The site on the ring hydroxylating beta subunit posed a mixed chemical problem. Aliphatic and aromatic side chains lay among charged ones, beside a strand with backbone groups available for hydrogen bonding. A binder had to cover the greasy parts while compensating any polar group that it deprived of water.

Target sequence: MNINLNLLNEVTAFIWAEADMLDHSEYNEWLDLWNEQGKYIIPIDPKLTDYENHLNYAYDDHHMRKLRVERLQNGEAISTAPKANTVRSISRVRVIQDQDNEIVLRCAQNLREFRKENLKHYTADVTYHLVRDQDGLKINRKIINLVNSTDTLAGISYIL

Starting minibinder, 64 residues: MKEYRKIKGGWMELGSVPNSVEQLPDGRFIILDRDYEEIANFTEEEFKEFLKENFPELLPYLFR

Co-folded model of the target and the binder:
């Protein structure tokens, strides 16, 4: 097995920055990590990869990602309860494919969300498709396959 | 103004294409279209019937 350590460090730093932005409410910065065609995907059934033709927890294009951010920001602005606090860990990053301008990687994500004295856990196997443009790496797909959540359908009230 | 069909404590917008689902804090389910517009609002029982008619393969993943 031949491992490209420079690429691994680059993509790991990129997805760690994404995680940090989300946990610090840097949502405009997060939106800028995406290319125009990017899809934010949370499947209900991870075996069904024809996402566009099935029901998902999320299947967001650029327009929908912006609306999701706005909904999250508006809910926080009018709520009398404390906003959610999140910490997410990204580990075991593995580059699966590096061809042309597309990098496919897989990682583990563990997220803790604390809201109104409730703690939720989201455990996921995440696949990224990253592309390069003149500004550096951009997300073309983020596929979040939830594996072990304490509340599988209780509103995903934060961005994963 | 869009038309809505009343279904046992819920509603569903006619002619819309489902994209995603969210569960609300009160336990109800909403269906969103590709414009992030709410096109359905269901009780759990209504949502199970919706899945049975439209996405029966998802029932075992959502309701055991």
């Amino acid at each position: 097995m031949n491992i490209n350590l420079n690429l691994l460090n680059e993509v790991t730093a990129f997805i760690w920055a994404e995680a940090d932005m989300l946990d610090h409410s840097e949502y405009n910065e997060w939106l800028d990590l995406w290319n125009e065609q990017g899809k934010y995907i949370i499947p209900i059934d991870p075996k069904l990869t024809d996402y566009e033709n099935h029901l998902n927890y999320a299947y967001d294009d650029h327009h929908m990602r912006k609306l999701r951010v706005e909904r999250l920001q508006n809910g926080e602005a009018i709520s009398t309860a404390p906003k959610a606090n999140t910490v997410r860990s990204i580990s075991r990053v593995r580059v699966i494919q590096d061809q042309d301008n597309e990098i496919v990687l897989r990682c583990a994500q563990n997220l803790r969300e604390f809201r109104k004295e409730n703690l939720k856990h989201y455990t996921a196997d995440v696949t990224y498709h990253l592309v390069r443009d003149q500004d550096g790496l951009k997300i073309n797909r983020k596929i979040i396959n939830l594996v072990n959540s304490t509340d599988t359908l209780a509103g995903i009230s934060y961005i994963l | 103004m869009k038309e809505y069909r009343k279904i046992k404590g819920g509603w569903m917008e006619l002619g819309s294409v489902p994209n995603s689902v969210e569960q609300l804090p009160d336990g109800r389910f909403i269906i969103l279209d590709r414009d992030y517009e709410e096109i359905a609002n269901f009780t759990e029982e209504e949502f199970k019937e919706f899945l049975k008619e439209n996405f029966p393969e998802l029932l075992p993943y959502l309701f055991r």

All structures and binding outcomes described here were computed, not measured.

In the starting model, the binder's third strand paired with the backbone of target Asn56. The binder's second helix covered target Ile44 and Leu55, and binder Tyr36 reached from a loop to the target helix carrying Met64, Leu67 and Arg71. Each step was made on the best design so far, called the working design, and compared with it.

## Step 1: L58D

L58D left predicted binding about the same. In the binder's second helix, Leu58 had rested against target Ile44 and Leu55, whereas the shorter, charged aspartate only grazed them. New contacts elsewhere, including binder Val21 against target Tyr57, may have offset the loss. The substitution was not kept.

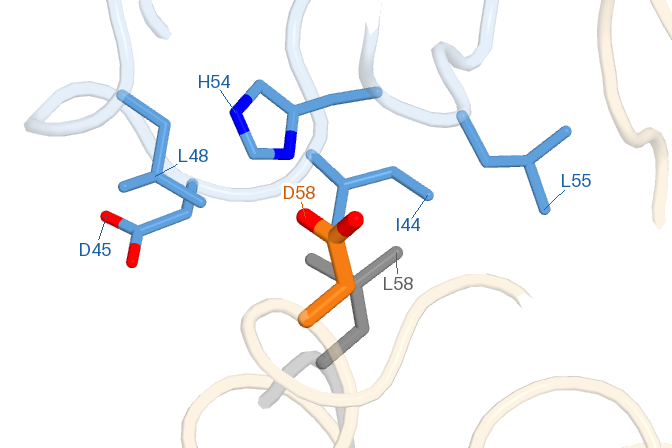
L58D, with the old side chain in gray, the new one in orange, and target Ile44, Asp45, Leu48, His54 and Leu55 in blue. Each close-up shows one of several predicted models, with close polar atoms joined by dashes; the text follows the consensus of the predictions, so the two can differ.

## Step 2: F63I

The calculation was essentially indifferent to F63I. Binder Phe63, in the terminal loop, had only brushed target Leu153, and isoleucine found no lasting partner, so little packing seemed to be at stake. The starting sequence remained the working design.

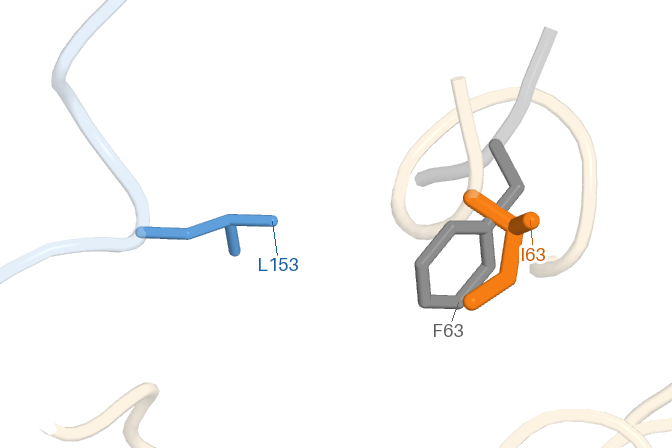
F63I beside target Leu153.

## Step 3: S20N and Y61A

With S20N and Y61A, the modelled interface improved. On the binder's third strand, Ser20 had scarcely reached the target. The longer asparagine lay against target Tyr57 and Ala58 and hydrogen-bonded to Asp60 and the backbone of Tyr59, a setting suited to an amide that can both donate and accept.

In the second helix, Ala61 still touched target Asp45 but gave up the tyrosine's hydrogen bond to it and its contact with Pro46. The asparagine's new bonds offered a plausible explanation, although neither substitution was tested alone. Both were carried forward.

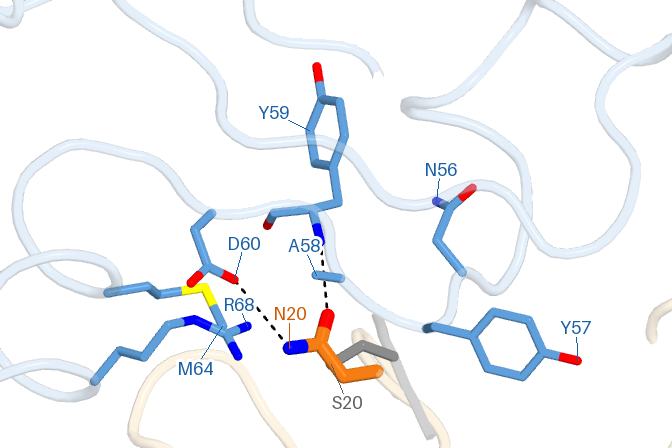
S20N among target residues including Tyr57, Ala58, Tyr59 and Asp60.

## Step 4: E22Q and A61P

The variant carrying E22Q and A61P was predicted to bind far worse. Binder Glu22, on the third strand, had skimmed target Ile156, and Ala61 had touched target Asp45. The variant could not be placed reliably, leaving no new contacts to interpret. Proline lacks a backbone amide hydrogen and might have disturbed the second helix, but its effect was not isolated. Both were discarded.

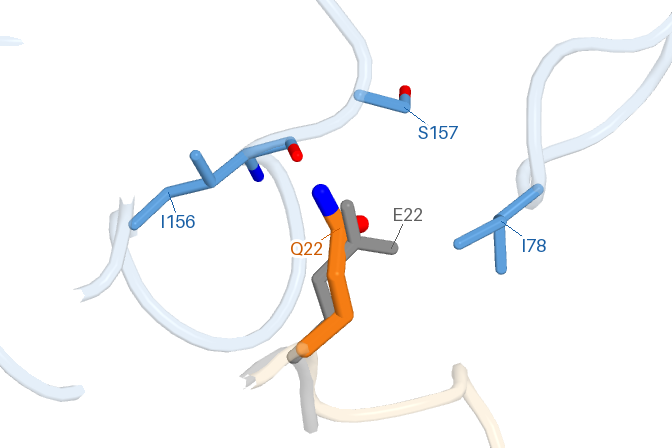
E22Q, with the variant superimposed on the earlier design's pose, near target Ile78, Ile156 and Ser157.

## Step 5: V21F, E57T and A61F

Together, V21F, E57T and A61F came out behind in the prediction. On the binder's strand, Phe21 kept valine's hydrophobic partners and added target Leu153 and Gly155, but lost the backbone hydrogen bond to Asn56. Neighbouring binder Asn20 lost its bonds to target Tyr59 and Asp60.

In the binder's helix, Thr57 gave up glutamate's packing against target Leu48 and His54 and its hydrogen bond to the latter, while Phe61 spread over target Ile44, Asp45 and Pro46. The added bulk may have cost more in polar geometry than it gained in packing. None was kept.

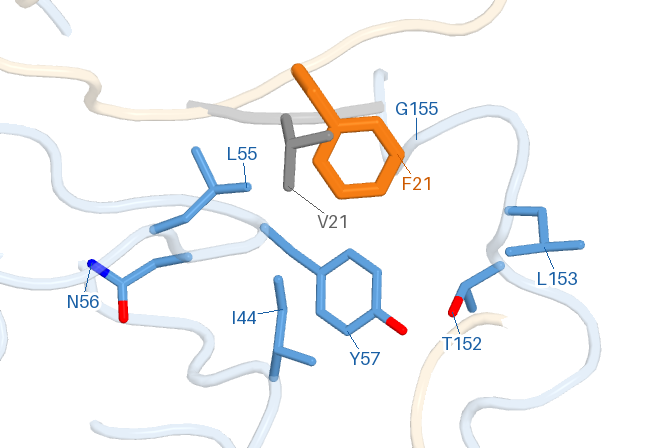
V21F with target residues including Ile44, Leu55, Asn56, Tyr57 and Leu153.

## Step 6: E22I and L58I

The calculation disfavored E22I with L58I. Binder Ile22 settled against target Ile156, which glutamate had hardly reached, but Ile58 retained only target Leu55 and lost Ile44. Isoleucine branches close to the backbone and may have fitted the helix poorly. However, aspartate had been tolerated there in step 1, so lost packing alone was an incomplete explanation. The pair was dropped.

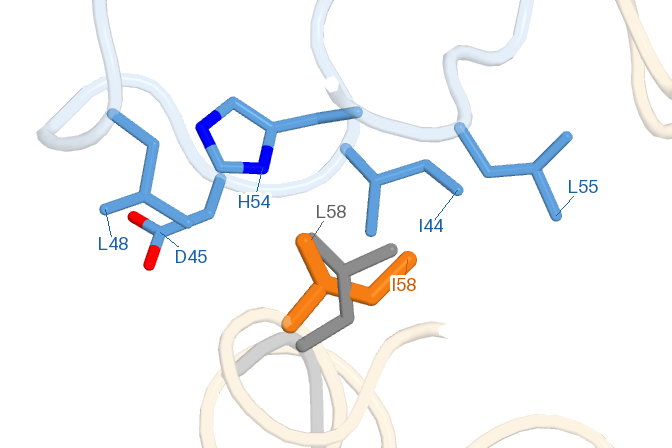
L58I with target Ile44, Asp45, Leu48, His54 and Leu55.

## Step 7: G15D

G15D was predicted to improve binding. Neither residue at this binder loop position made a persistent target contact. Nearby, binder Val17 and Pro18 came to rest on target Tyr59, with Pro18 also meeting Glu52, while binder Asn19 lost its hydrogen bond to the Tyr59 backbone. Replacing flexible glycine may have restricted the loop's shape, but any such effect was indirect. Asp15 joined the working design.

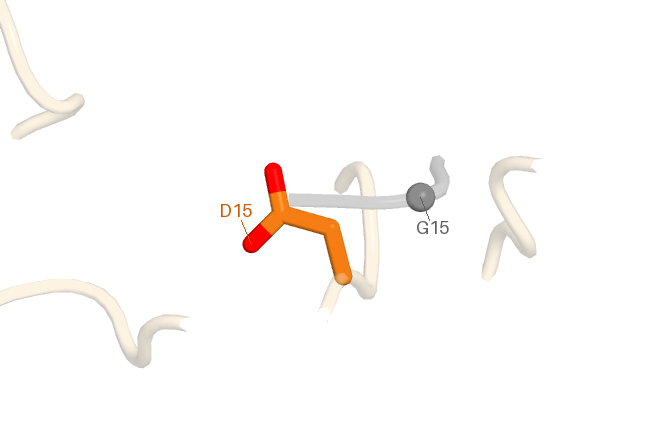
G15D, with the old binder superimposed on the new pose and no target residue near enough to draw.

## Step 8: Q23K and A61Y

The modelled interface deteriorated sharply with Q23K and A61Y. On the binder's strand, Lys23 still touched target Ala154 but lacked the backbone hydrogen bond that Gln23 had made with Gly155. Binder Tyr61 hydrogen-bonded to target Asp45 and exchanged alanine's contact with Ile44 for Pro46. The recent contacts of binder Val17 and Pro18 also disappeared. Weaker strand pairing may have contributed, and neither substitution was retained.

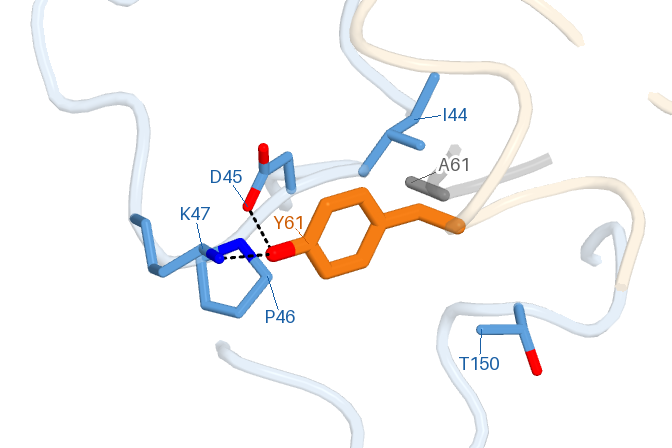
A61Y with target Ile44, Asp45, Pro46, Lys47 and Thr150.

## Step 9: L24Q and L32E

L24Q and L32E were predicted to impair binding. Both binder leucines had made only glancing contacts, Leu24 with target Ala154 and Leu32 with Arg71. Gln24, on the third strand, found no stable partner, while Glu32, on the fourth, formed a salt bridge with target Arg71. Exposed salt bridges often gain little over hydration, and the leucines may have supported the binder's own sheet. The working design stayed unchanged.

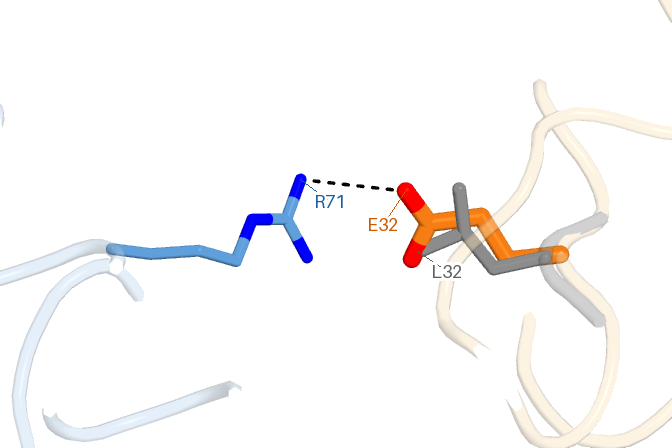
L32E beside target Arg71.

## Step 10: L32E and R34Q

Combining L32E with R34Q gave a design predicted to bind worse. Binder Glu32 again paired with target Arg71. In the adjoining loop, Gln34 stayed against target Met64 but lost arginine's salt bridge to Asp61 and hydrogen bond to the Tyr59 backbone. A shorter, neutral side chain could not supply that charge pairing, and the new bridge apparently did not compensate. Both were set aside.

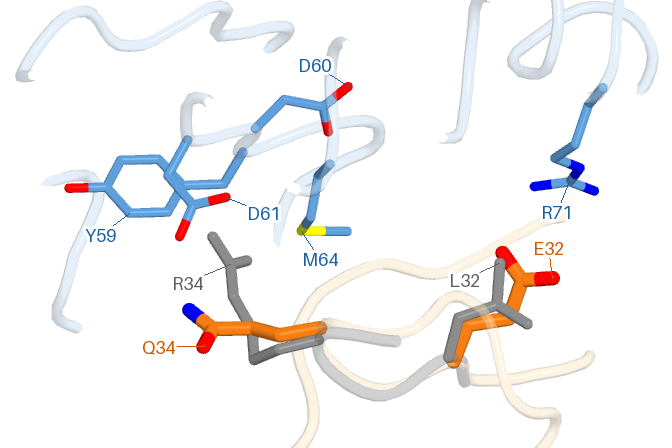
R34Q and L32E with target Tyr59, Asp60, Asp61, Met64 and Arg71.

## Step 11: D35A and E57Q

D35A with E57Q was strongly disfavored by the calculation. In the binder's loop, Asp35 had hydrogen-bonded to target His63, whereas alanine merely brushed Leu67. In the second helix, Gln57 kept target Leu48 but lost glutamate's packing and hydrogen bond with His54. Each substitution removed a carboxylate from a histidine, suggesting that these pairings mattered, though their shares could not be separated. Neither was kept.

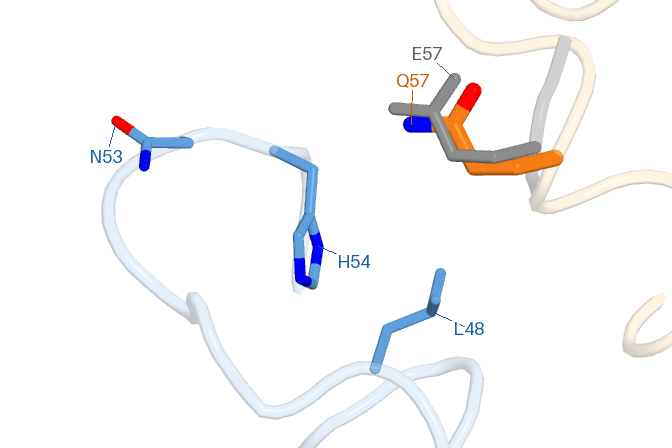
E57Q with target Leu48, Asn53 and His54.

## Step 12: L62F

L62F came out behind in the prediction and was dropped. Leucine and phenylalanine both reached target Ile44 from the binder's second helix, so the larger ring gained no partner. Binder Val17 and Pro18 lost their contacts while others formed, leaving no clear explanation for the result.

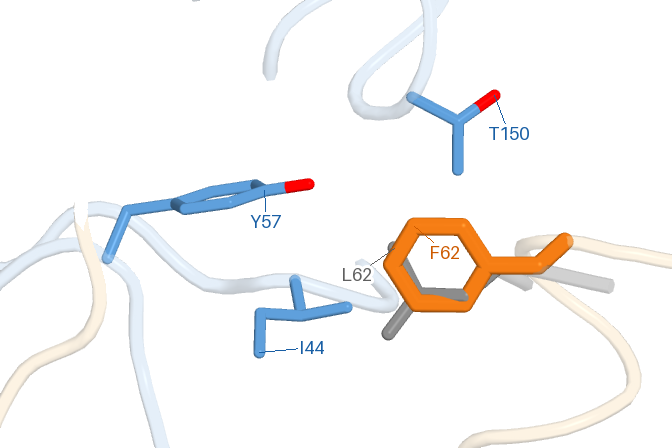
L62F with target Ile44, Tyr57 and Thr150.

## Step 13: Y36W

With Y36W, the modelled interface deteriorated. Tryptophan in this binder loop covered target Met64, Leu67, Arg68 and Arg71, as tyrosine had, but the hydrogen bonds to Asp60 and Arg68 vanished. Tyrosine's hydroxyl can both donate and accept, whereas the indole nitrogen only donates, and from a different position. That difference probably mattered here, and Tyr36 stayed.

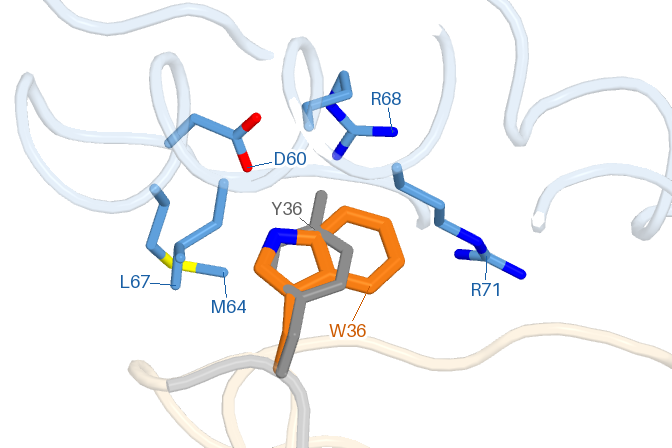
Y36W with target Asp60, Met64, Leu67, Arg68 and Arg71.

## Step 14: P18L, L58M and A61Y

The combination of P18L, L58M and A61Y was predicted to bind worse. Binder Leu18 kept proline's loop contacts with target Glu52 and Tyr59, and Met58 kept leucine's with target Ile44 and Leu55. Binder Tyr61 lost target Ile44 but added Pro46 and Lys47, hydrogen-bonding to the lysine. Greater flexibility at the first two positions or bulk at the third might have been responsible, but the contacts did not settle it. All were discarded.

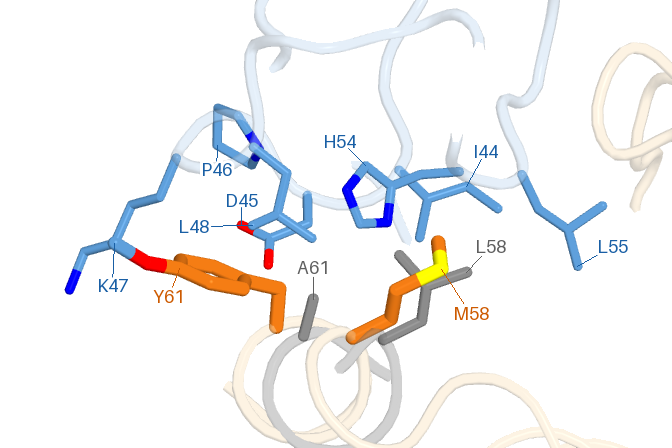
L58M and A61Y with target residues including Ile44, Asp45, Pro46, Lys47 and Leu55.

## Step 15: I7T, E37K and L51I

The calculation favored I7T, E37K and L51I together. Binder loop positions 7 and 37 had no lasting target contact before or after, and position 51, in the first helix, only grazed target Leu55 either way. Direct contacts therefore did not explain the gain.

Binder Asn19 recovered its bond to the backbone of target Tyr59, while Val17 and Pro18 lost their packing. That same loss had accompanied steps 8 through 13, so it was a poor guide to outcome. All three substitutions were carried forward.

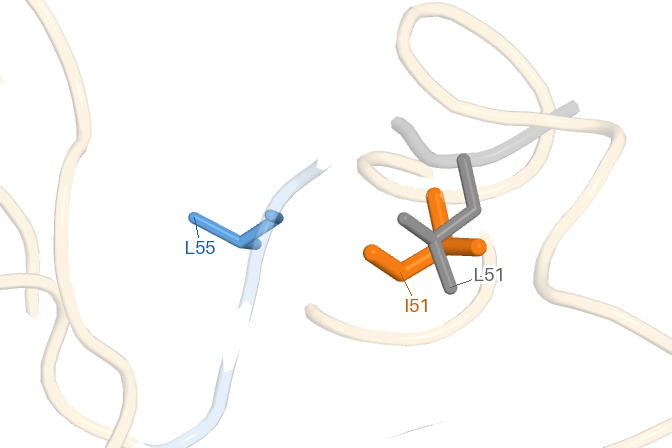
L51I beside target Leu55.

## Step 16: L14N

L14N was predicted to impair binding and was not adopted. Neither side chain in this binder loop engaged the target consistently, so the interface offered no explanation. Leucine may instead have helped to support the binder's own fold.

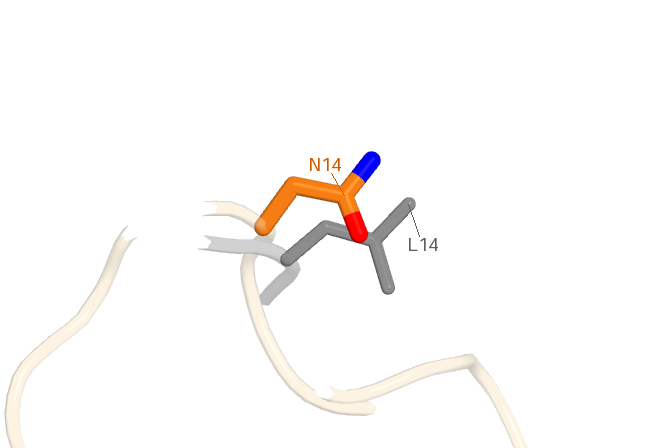
L14N, with no target residue close enough to show.

## What the predictions favored

The best design came from step 15 and carried I7T, G15D, S20N, E37K, L51I and Y61A. It was predicted to bind far better than the start, with a confidently modelled interface.

Final sequence: MKEYRKTKGGWMELDSVPNNVEQLPDGRFIILDRDYKEIANFTEEEFKEFIKENFPELLPALFR

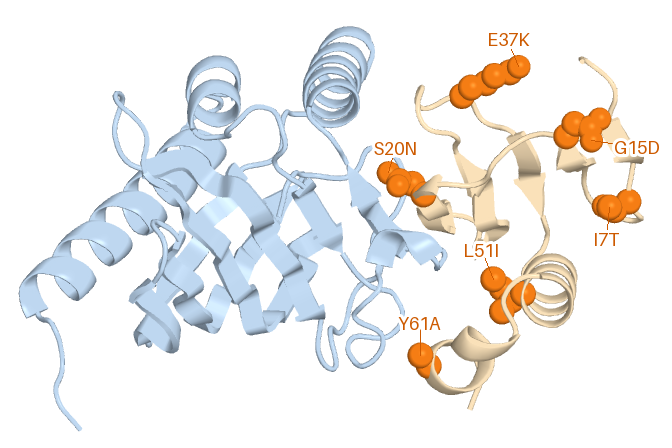
The whole final complex, with the target in pale blue, the binder in pale orange and side chains that differ from the start as orange spheres.

The predictions favored a binder strand that paired through its backbone, with Val21 meeting target Asn56 and Gln23 meeting target Leu153 and Gly155. Amides at binder positions 19 and 20 engaged the backbone of target Tyr59, with Asn20 also reaching Asp60. Tyrosine at binder position 36 combined packing with hydrogen bonds to target Asp60 and Arg68, a preference supported by a substitution tested alone.

Around this centre, the favored design placed acidic residues at binder positions 22, 35 and 57, facing target Arg71, His63 and His54 respectively, and kept Arg34 against target Met64. Hydrophobic binder Phe55, Leu58 and Leu62, together with the small Ala61, covered the patch around target Ile44 and Leu55, although position 58 had tolerated aspartate in the starting design.

The calculation disfavored tryptophan at binder position 36, phenylalanine at 62 and asparagine at 14. Less certainly, because the substitutions came in groups, it argued against aromatic bulk at 21 or 61, proline at 61, glutamate at 32 and removal of the acids facing the histidines. Overall, it favored preserving backbone pairing and well-placed polar groups over adding larger side chains to reach more of the target.